The starting design was a 92-residue minibinder directed at a right-handed beta helix region from Eubacteriales.

Target sequence: MTENCRAALWYTSNAVIRDTKLHGIKALRECADIRIENSDIISQEFGWSVRGIVMKDTRAVSEYFMMRSERLEFDNVTLDGKYSFQYITDSVFENMNY

Starting binder sequence: STEKARKAFREWRDIFKKNFKLLANINGTGTLKDKKSGFRLKLLKRPEEGRPILIITDEEGNKFYFEVDPDEKTIILVTKDREELDVLDVSN

Modelled complex:
């Protein structure tokens, strides 16, 4: 099921986002243990200071993507934007299109 | 041996080219995997020590060290002490 979402998600833990079109500004700031699958993301400054995120089969448009985040597990992620992945730690990337 | 390292370095050209934007832009630590070849590249950037360095560990435990030059679109094979051994142009 495809869903349009315009809300920013902040200070949230253990959320699952699946089959979603997420449109926001500064979405997923200060989140933890997030899972995103088969989704489309448009959000400048997405995912700042995230602690633990699994992202799979997802397309993202964002500048400053995932800044200061840790434990990223990305598989089959397409990213369009500049200045991504600054100050990240302990992350795993597979099948990236950047 | 140095020649063995240069040979492996040249064999990784397509993986480096495919992932160059990620390698040039990433700042921090992590692992890059290539599903097709089973190749794994450990990404290690140390901002406090000047230019970032990348490390590949092969199946035998051998470590290979690389520097990325985003302006020249090159990846530079280096020794542990950052002495240049080979240069790979991935712009074409």
């Amino acid at each position: 099921m495809t869903e349009n979402c315009r809300a920013a998600l902040w200070y949230t833990s253990n959320a699952v986002i699946r089959d979603t079109k997420l449109h926001g500004i500064k979405a997923l700031r200060e989140c933890a243990d997030i899972r995103i699958e088969n989704s489309d993301i448009i959000s400048q400054e997405f995912g700042w200071s995230v602690r633990g995120i699994v992202m799979k089969d997802t397309r993202a448009v964002s500048e400053y993507f995932m800044m200061r985040s840790e434990r990223l597990e990305f598989d089959n992620v397409t990213l369009d934007g500049k200045y991504s992945f600054q100050y990240i730690t302990d992350s795993v990337f597979e099948n990236m299109n950047y | 041996s140095t020649e063995k390292a240069r040979k492996a370095f040249r064999e990784w050209r397509d993986i480096f080219k495919k992932n160059f934007k990620l390698l040039a832009n990433i700042n921090g630590t992590g692992t890059l995997k290539d599903k097709k070849s089973g190749f794994r590249l450990k990404l290690l950037k140390r901002p406090e020590e000047g230019r970032p360095i990348l490390i590949i560990t092969d199946e035998e435990g051998n470590k290979f060290y690389f520097e990325v030059d985003p302006d020249e679109k090159t990846i530079i094979l280096v020794t542990k002490d950052r002495e240049e051994l080979d240069v790979l142009d991935v712009s074409n």

All structures and binding outcomes described here were computational estimates, and none was measured.

The binder's first strand ran alongside the target, with T29, T31 and K33 forming backbone hydrogen bonds to target I88, D90, S91 and F93. In the preceding loop, binder N27 extended this pairing to target F85, Y87 and I88. Binder L22, I26 and L32 covered a hydrophobic patch formed by target F85, I88 and F93. From the first helix, binder K21, L22 and N25 rested against target Y98, and N25 also hydrogen-bonded to target S84, Q86 and Y98. Binder K33 and K35 lay against target E94.

A script chose the substitutions, all in the binder. Each mutant was built on and compared with the baseline, meaning the best design up to that point.

## Mutant 1: I26V+N27Y+D34L

With I26V+N27Y+D34L in place, predicted binding fell. Binder I26 had packed against target I88 and F93, and N27 against target Q86, whereas D34 had only grazed target E94. The mutant could not be placed reliably on the target. A shorter side chain at 26 or a bulky ring at 27 may have disturbed the loop, but their effects could not be separated.

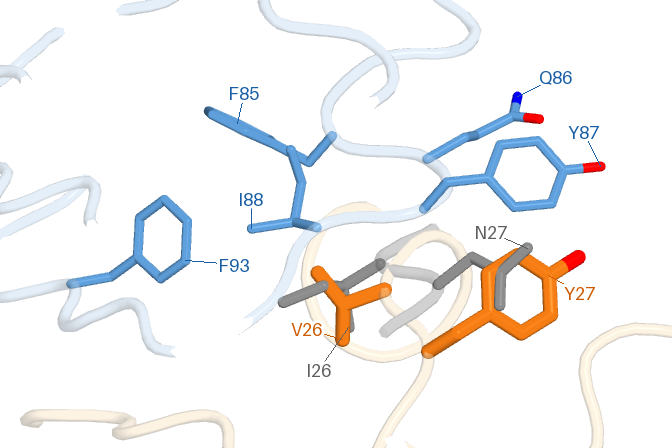
N27Y and I26V near target F85, Q86, Y87, I88 and F93, with old side chains in gray, new ones in orange and target residues in blue. Here and below, any dashes link polar atoms that lie close in one sampled model; some don't hold up in repeat predictions, and the text doesn't count them.

## Mutant 2: N19T+N27L+L43V

Applied to the baseline, N19T+N27L+L43V was predicted to disfavor binding, and no dependable pose emerged. Binder N19 and L43 had made only marginal contact with target M96 and F93, respectively. This left N27L, which removed a polar amide from the loop paired with the target backbone, as the likeliest cause, although it was not tested alone.

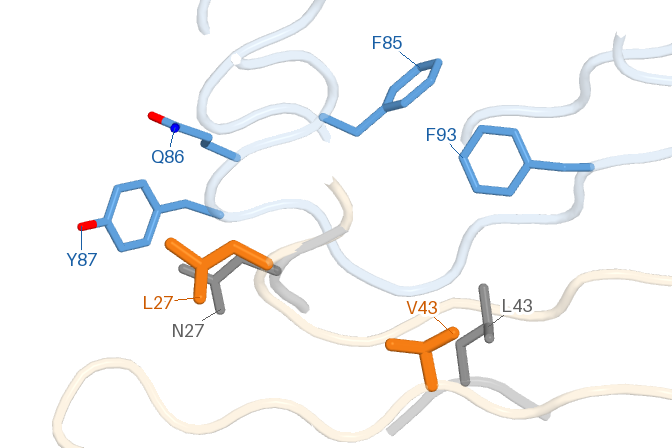
N27L and L43V with target F85, Q86, Y87 and F93.

## Mutant 3: N25K+K35Q

According to the prediction, the N25K+K35Q variant bound the target worse than the baseline. Its position was uncertain. Binder N25 had hydrogen-bonded to target Y98 and the S84 backbone, an arrangement that a long, charged lysine would probably struggle to reproduce. Altering the contact between binder K35 and target E94 may also have contributed.

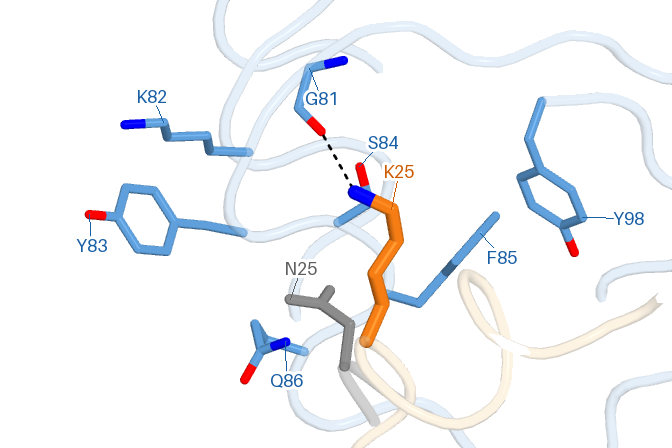
N25K beside target Y83, S84, F85, Q86 and Y98.

## Mutant 4: W12Y+F16L+T31I

When W12Y+F16L+T31I was modeled, the complex with the target was stabilized, and this mutant became the baseline. Binder positions 12 and 16, in the first helix, had no persistent target contact before or after. Binder I31 kept the backbone hydrogen bonds to target S91 and F93, which do not involve the side chain. The contacts therefore did not explain the gain.

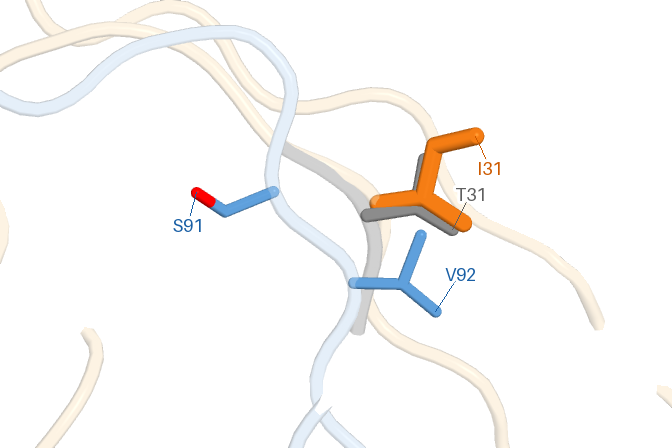
T31I beside target S91 and V92.

## Mutant 5: N25I+I26P+L32N

With N25I+I26P+L32N in place, predicted binding fell sharply, and the binder had no well-defined placement. In the baseline, binder N25 had contacted target Q86 and Y98, I26 had covered target I88 and F93, and L32 had brushed target F93. The substitutions removed an amide, constrained the loop with proline and made a hydrophobic strand position polar, any of which could have been damaging.

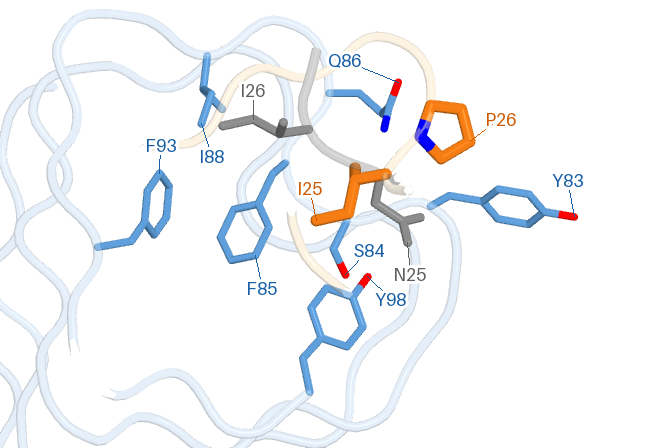
N25I and I26P laid onto the earlier design's pose, near target S84, F85, Q86, I88, F93 and Y98.

## Mutant 6: K21E+N27R+L32P

Applied to the baseline, K21E+N27R+L32P strongly disfavored computed binding, leaving no trustworthy pose. K21E reversed a charge beside target Y98, and N27R introduced a long cation near target Q86. Proline lacks a backbone amide hydrogen and fits strands poorly, so L32P may have distorted the segment that paired with target S91 and F93.

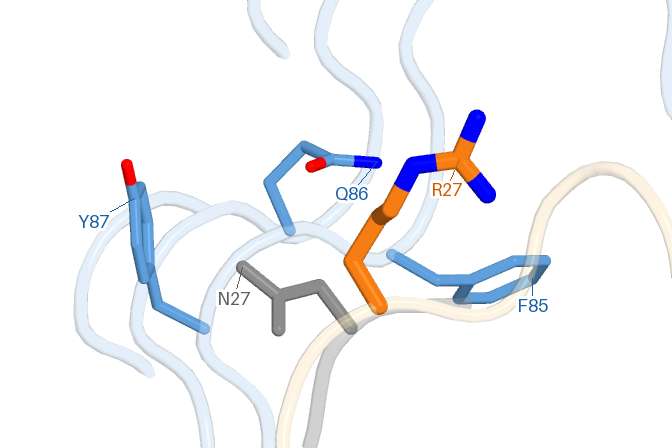
N27R laid onto the earlier design's pose, beside target F85, Q86 and Y87.

## Mutant 7: N25S+L32P

The N25S+L32P variant was predicted to bind far worse than the baseline, and its contacts could not be assigned. Proline again interrupted the binder's pairing strand near target F93. Serine kept binder position 25 polar but may have been too short to replace asparagine against target Y98, so the loss could not be attributed to proline alone.

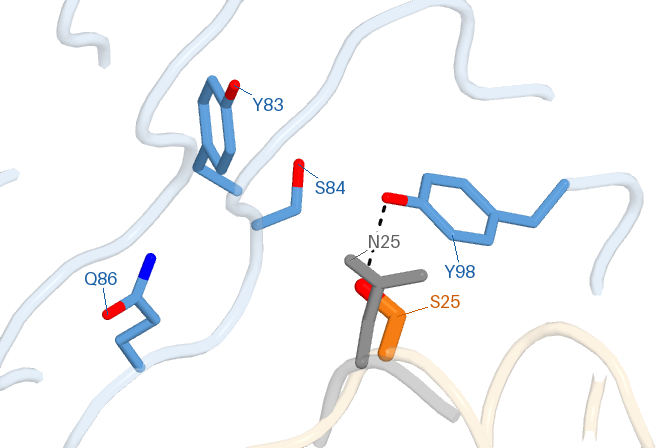
N25S with target Y83, S84, Q86 and Y98.

## Mutant 8: N27Q+I31T

When N27Q+I31T was modeled, the complex was stabilized. Binder Q27 retained the backbone bonds to target F85, Y87 and I88 and still lay against target Q86. Position 31 returned to threonine with its pairing intact, while binder N25 lost its bond to target Q86 and its packing with target Y98. These contacts gave no clear reason for the gain, although glutamine preserved an amide that tyrosine, leucine and arginine had lacked. The new baseline carried W12Y+F16L+N27Q.

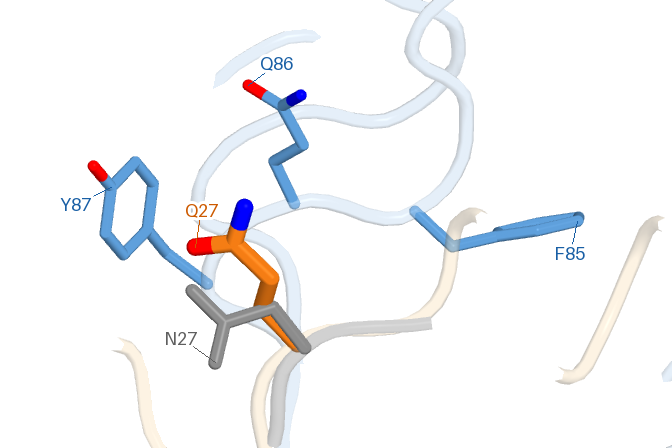
N27Q beside target F85, Q86 and Y87.

## Mutant 9: I26R+G28V

With I26R+G28V in place, modeled binding dropped steeply. Binder I26 had packed against target I88, but arginine found no lasting contact. Binder V28 instead met target F85, I88 and F93, where glycine had only skimmed I88. Binder Q27 lost its backbone bond to target F85, and binder N25 switched its hydrogen bond from target Y83 to F85. The loop appeared to have rearranged at a cost that the new packing did not repay.

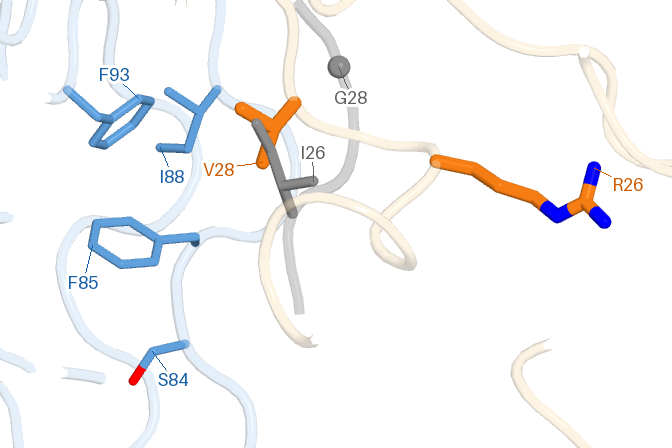
G28V and I26R with target S84, F85, I88 and F93.

## Mutant 10: G30A+K35E

Applied to the baseline, G30A+K35E was binding-neutral in the prediction and was not retained. Binder A30 packed against target S91 and F93, which glycine had scarcely reached. Binder L32 gained packing with target F93, and binder K33 formed a salt bridge with target E94. Binder E35 hydrogen-bonded to target N95 but brought a negative charge close to target E94, and that repulsion may have offset the gains.

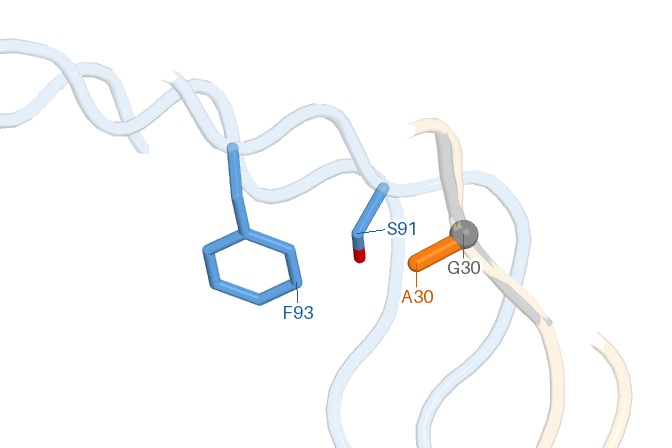
G30A beside target S91 and F93.

## Mutant 11: N25I+K35Q

According to the prediction, the N25I+K35Q variant bound far worse than the baseline, with no reliable bound arrangement. Binder N25 had hydrogen-bonded to the target Y83 backbone and rested against target S84, whereas binder K35 had hardly reached target E94. The more plausible cause was thus isoleucine, whose branched, nonpolar side chain cannot form that hydrogen bond.

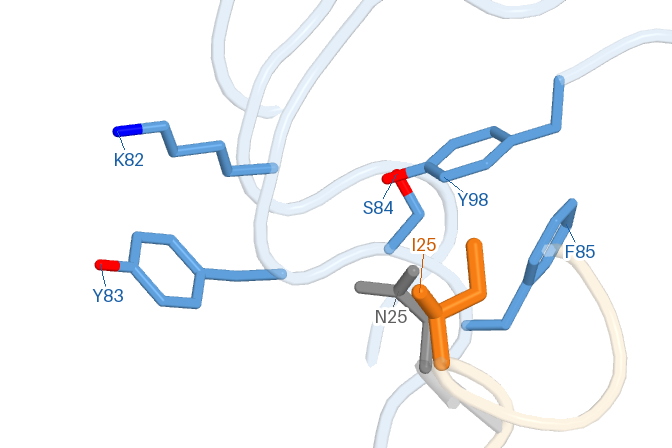
N25I near target K82, Y83, S84, F85 and Y98.

## Mutant 12: K21D+K35P+R46K

When K21D+K35P+R46K was modeled, the complex was greatly destabilized and its geometry became uncertain. Aspartate lacks the long aliphatic stem with which binder K21 probably lay against target Y98, and proline may have restricted the binder loop near target E94. R46K was a conservative change at a position without regular target contact and seemed less likely to be responsible.

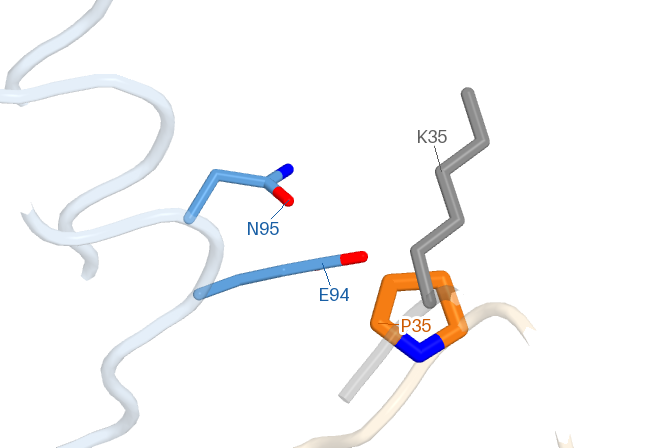
K35P beside target E94 and N95.

## Mutant 13: L22F+T31S+K33L

With L22F+T31S+K33L in place, computed binding fell heavily, and no convincing pose remained. Binder L22 had fitted against target F85 and F93, where phenylalanine may have been too bulky. T31S and K33L could in principle preserve backbone pairing, but serine favors strands less than threonine does, and leucine removed a positive charge beside target E94.

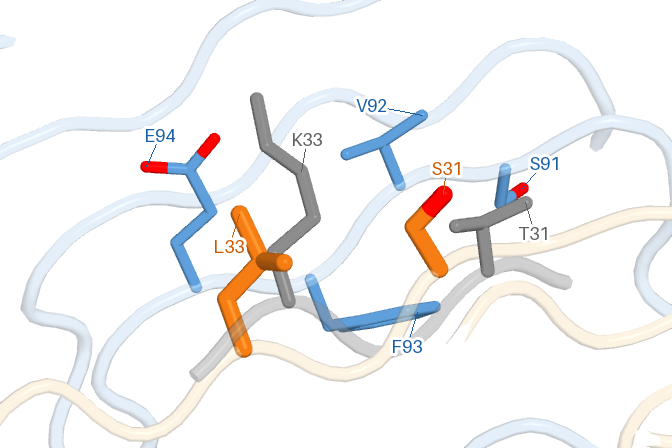
K33L and T31S along target S91, V92, F93 and E94.

## Mutant 14: L22E+K35H

Applied to the baseline, L22E+K35H was predicted to disfavor binding severely, and the interface could not be defined. Glutamate replaced a binder leucine that had packed against target F85 and F93, and burying a carboxylate among such rings is usually costly. K35H changed only a glancing contact with target E94 and probably mattered less.

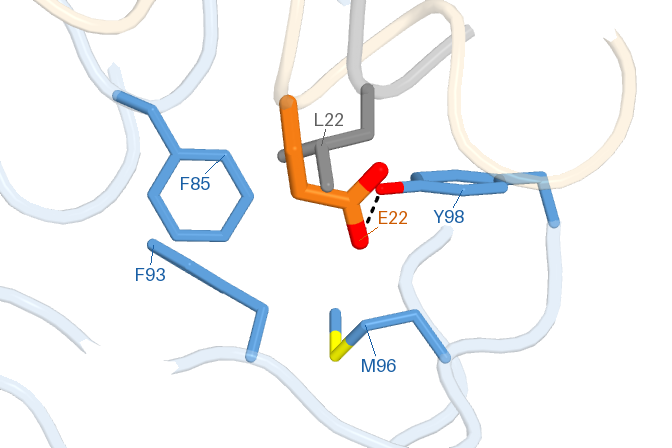
L22E near target F85, F93, M96 and Y98.

## Mutant 15: K21P+L22F+T29D

The K21P+L22F+T29D variant was computed to bind far worse than the baseline and had no settled placement. Proline may have bent the binder helix where K21 had met target Y98, while L22F again added bulk against target F85 and F93. T29D put an acid at a position that had hydrogen-bonded to the backbone of target D90, itself acidic. No single cause was isolated.

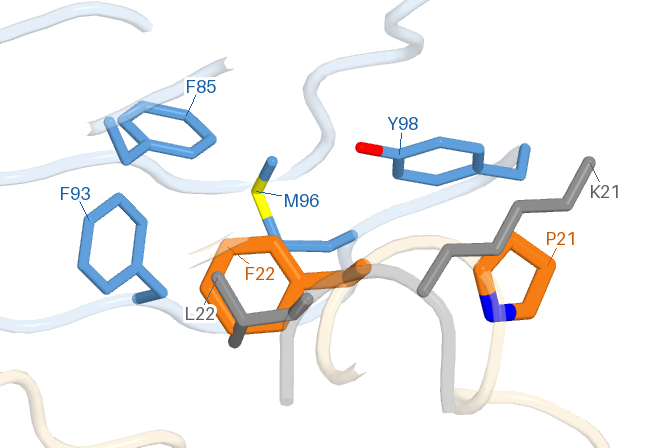
L22F and K21P with target F85, F93, M96 and Y98.

## Mutant 16: P47L+V78L

When P47L+V78L was modeled, the complex was stabilized, and both substitutions joined the baseline. Binder P47, in the second strand, had touched target Y87, but leucine made no consistent target contact, nor did either residue at binder position 78. Elsewhere, binder N25 regained its backbone hydrogen bond to target Q86, and binder I26 gained packing against target F85. The benefit may have been indirect, through an adjustment of the binder's own fold.

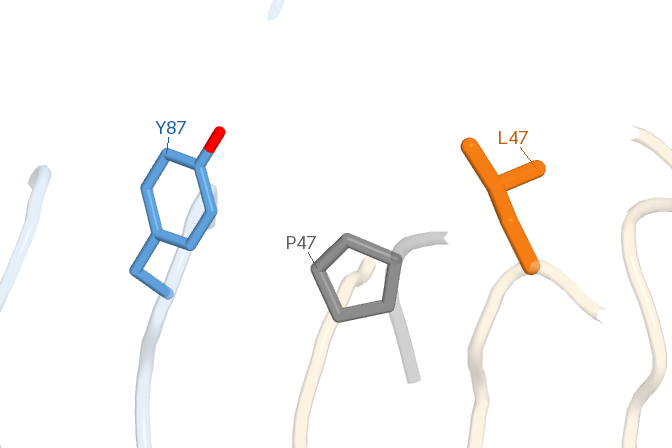
P47L near target Y87.

## Mutant 17: N25I+L32A

With N25I+L32A in place, predicted binding fell sharply, and the binder could not be positioned with confidence. Binder N25 had hydrogen-bonded to the backbone of target Y83 and S84, and binder L32 had covered target F93. An isoleucine side chain offers no hydrogen bonds and alanine has little reach, so both polar and hydrophobic contacts probably suffered.

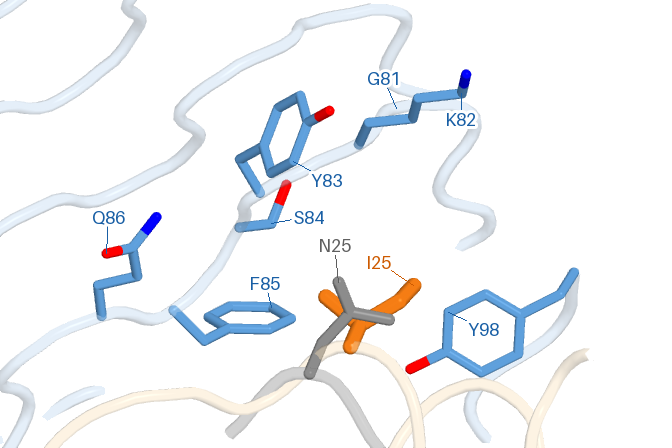
N25I beside target Y83, S84, F85, Q86 and Y98.

## Mutant 18: L22D+N25M

Applied to the baseline, L22D+N25M strongly disfavored modeled binding, and the binder shifted on the target. Binder D22 contacted target F93, M96 and Y98 but no longer F85. Binder M25 packed against target F85 and Y98 in place of the hydrogen bonds to target Y83, S84 and Q86. Binder I26 lost target I88 and F93, and binder Q27 exchanged backbone pairing with target F85 for S84. New hydrogen bonds, including one from binder D22 to target Y98, apparently could not compensate.

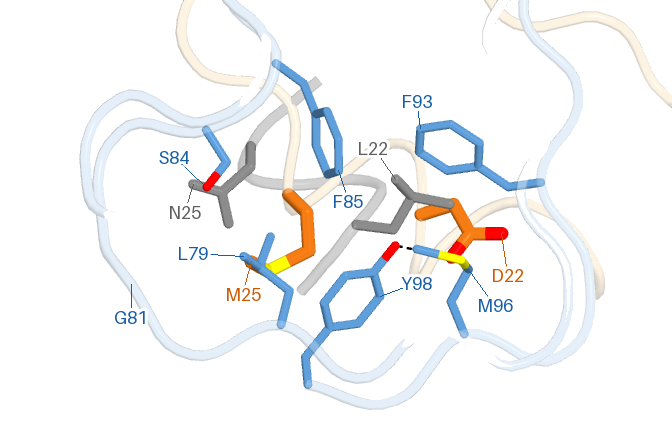
N25M and L22D with target S84, F85, F93, M96 and Y98.

## Mutant 19: K21G+T29D

According to the prediction, the K21G+T29D variant bound worse than the baseline. Binder D29 kept the hydrogen bonds to target I88 and D90 and added contact with target T89, but binder G21 retained little contact with target Y98. Binder N25 gained packing against that tyrosine while losing its bond to target S84, and binder I26 lost target F93. Reduced packing, a more flexible helix or an acid near target D90 could each have contributed.

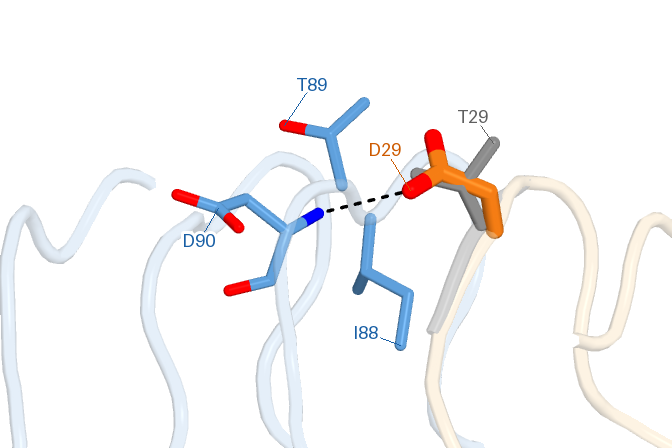
T29D beside target I88, T89 and D90.

## Final design and interface preferences

The best design was mutant 16, which carried W12Y+F16L+N27Q+P47L+V78L and was predicted to bind far better than the starting design.

Final binder sequence: STEKARKAFREYRDILKKNFKLLANIQGTGTLKDKKSGFRLKLLKRLEEGRPILIITDEEGNKFYFEVDPDEKTIILLTKDREELDVLDVSN

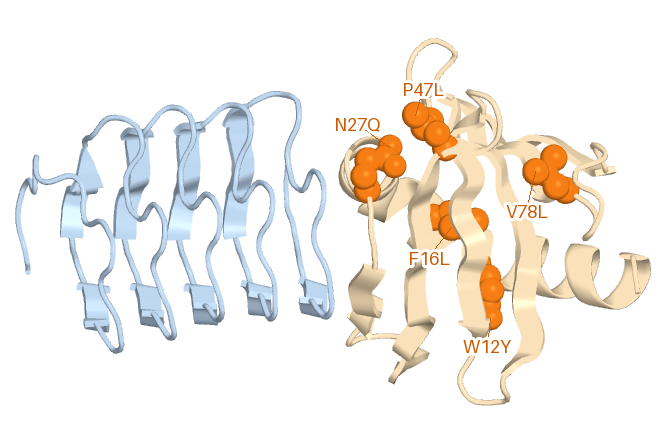
The whole final complex, with the target in pale blue, the binder in pale orange and the side chains that differ from the start as orange spheres.

The predictions favored a binder that paired its backbone with the target from F85 to F93, using binder positions 27, 29, 31 and 33. An amide side chain suited position 27, with glutamine in the best design. Threonine served at 29, either threonine or isoleucine at 31, and lysine at 33 beside target V92 and E94. Aliphatic side chains at binder L22, I26 and L32 covered target F85, I88 and F93. Asparagine was preferred at binder position 25, where it bonded to the target Y83 and S84 backbone, and lysine at 21, against target Y98. Every mutant that replaced either fared worse. The retained changes at binder positions 12, 16, 47 and 78 made no steady target contact, suggesting that the supporting fold also mattered.

Because substitutions always came in combination, these individual preferences remained inferences. The predictions disfavored designs with charge at binder position 22 or 26, an aromatic ring at 22, a small or polar residue at 32, aspartate at 29, or proline in the contacting helix, loops or pairing strand. Above all, they favored keeping the backbone pairing, the N25 hydrogen bonds and the aliphatic packing intact together.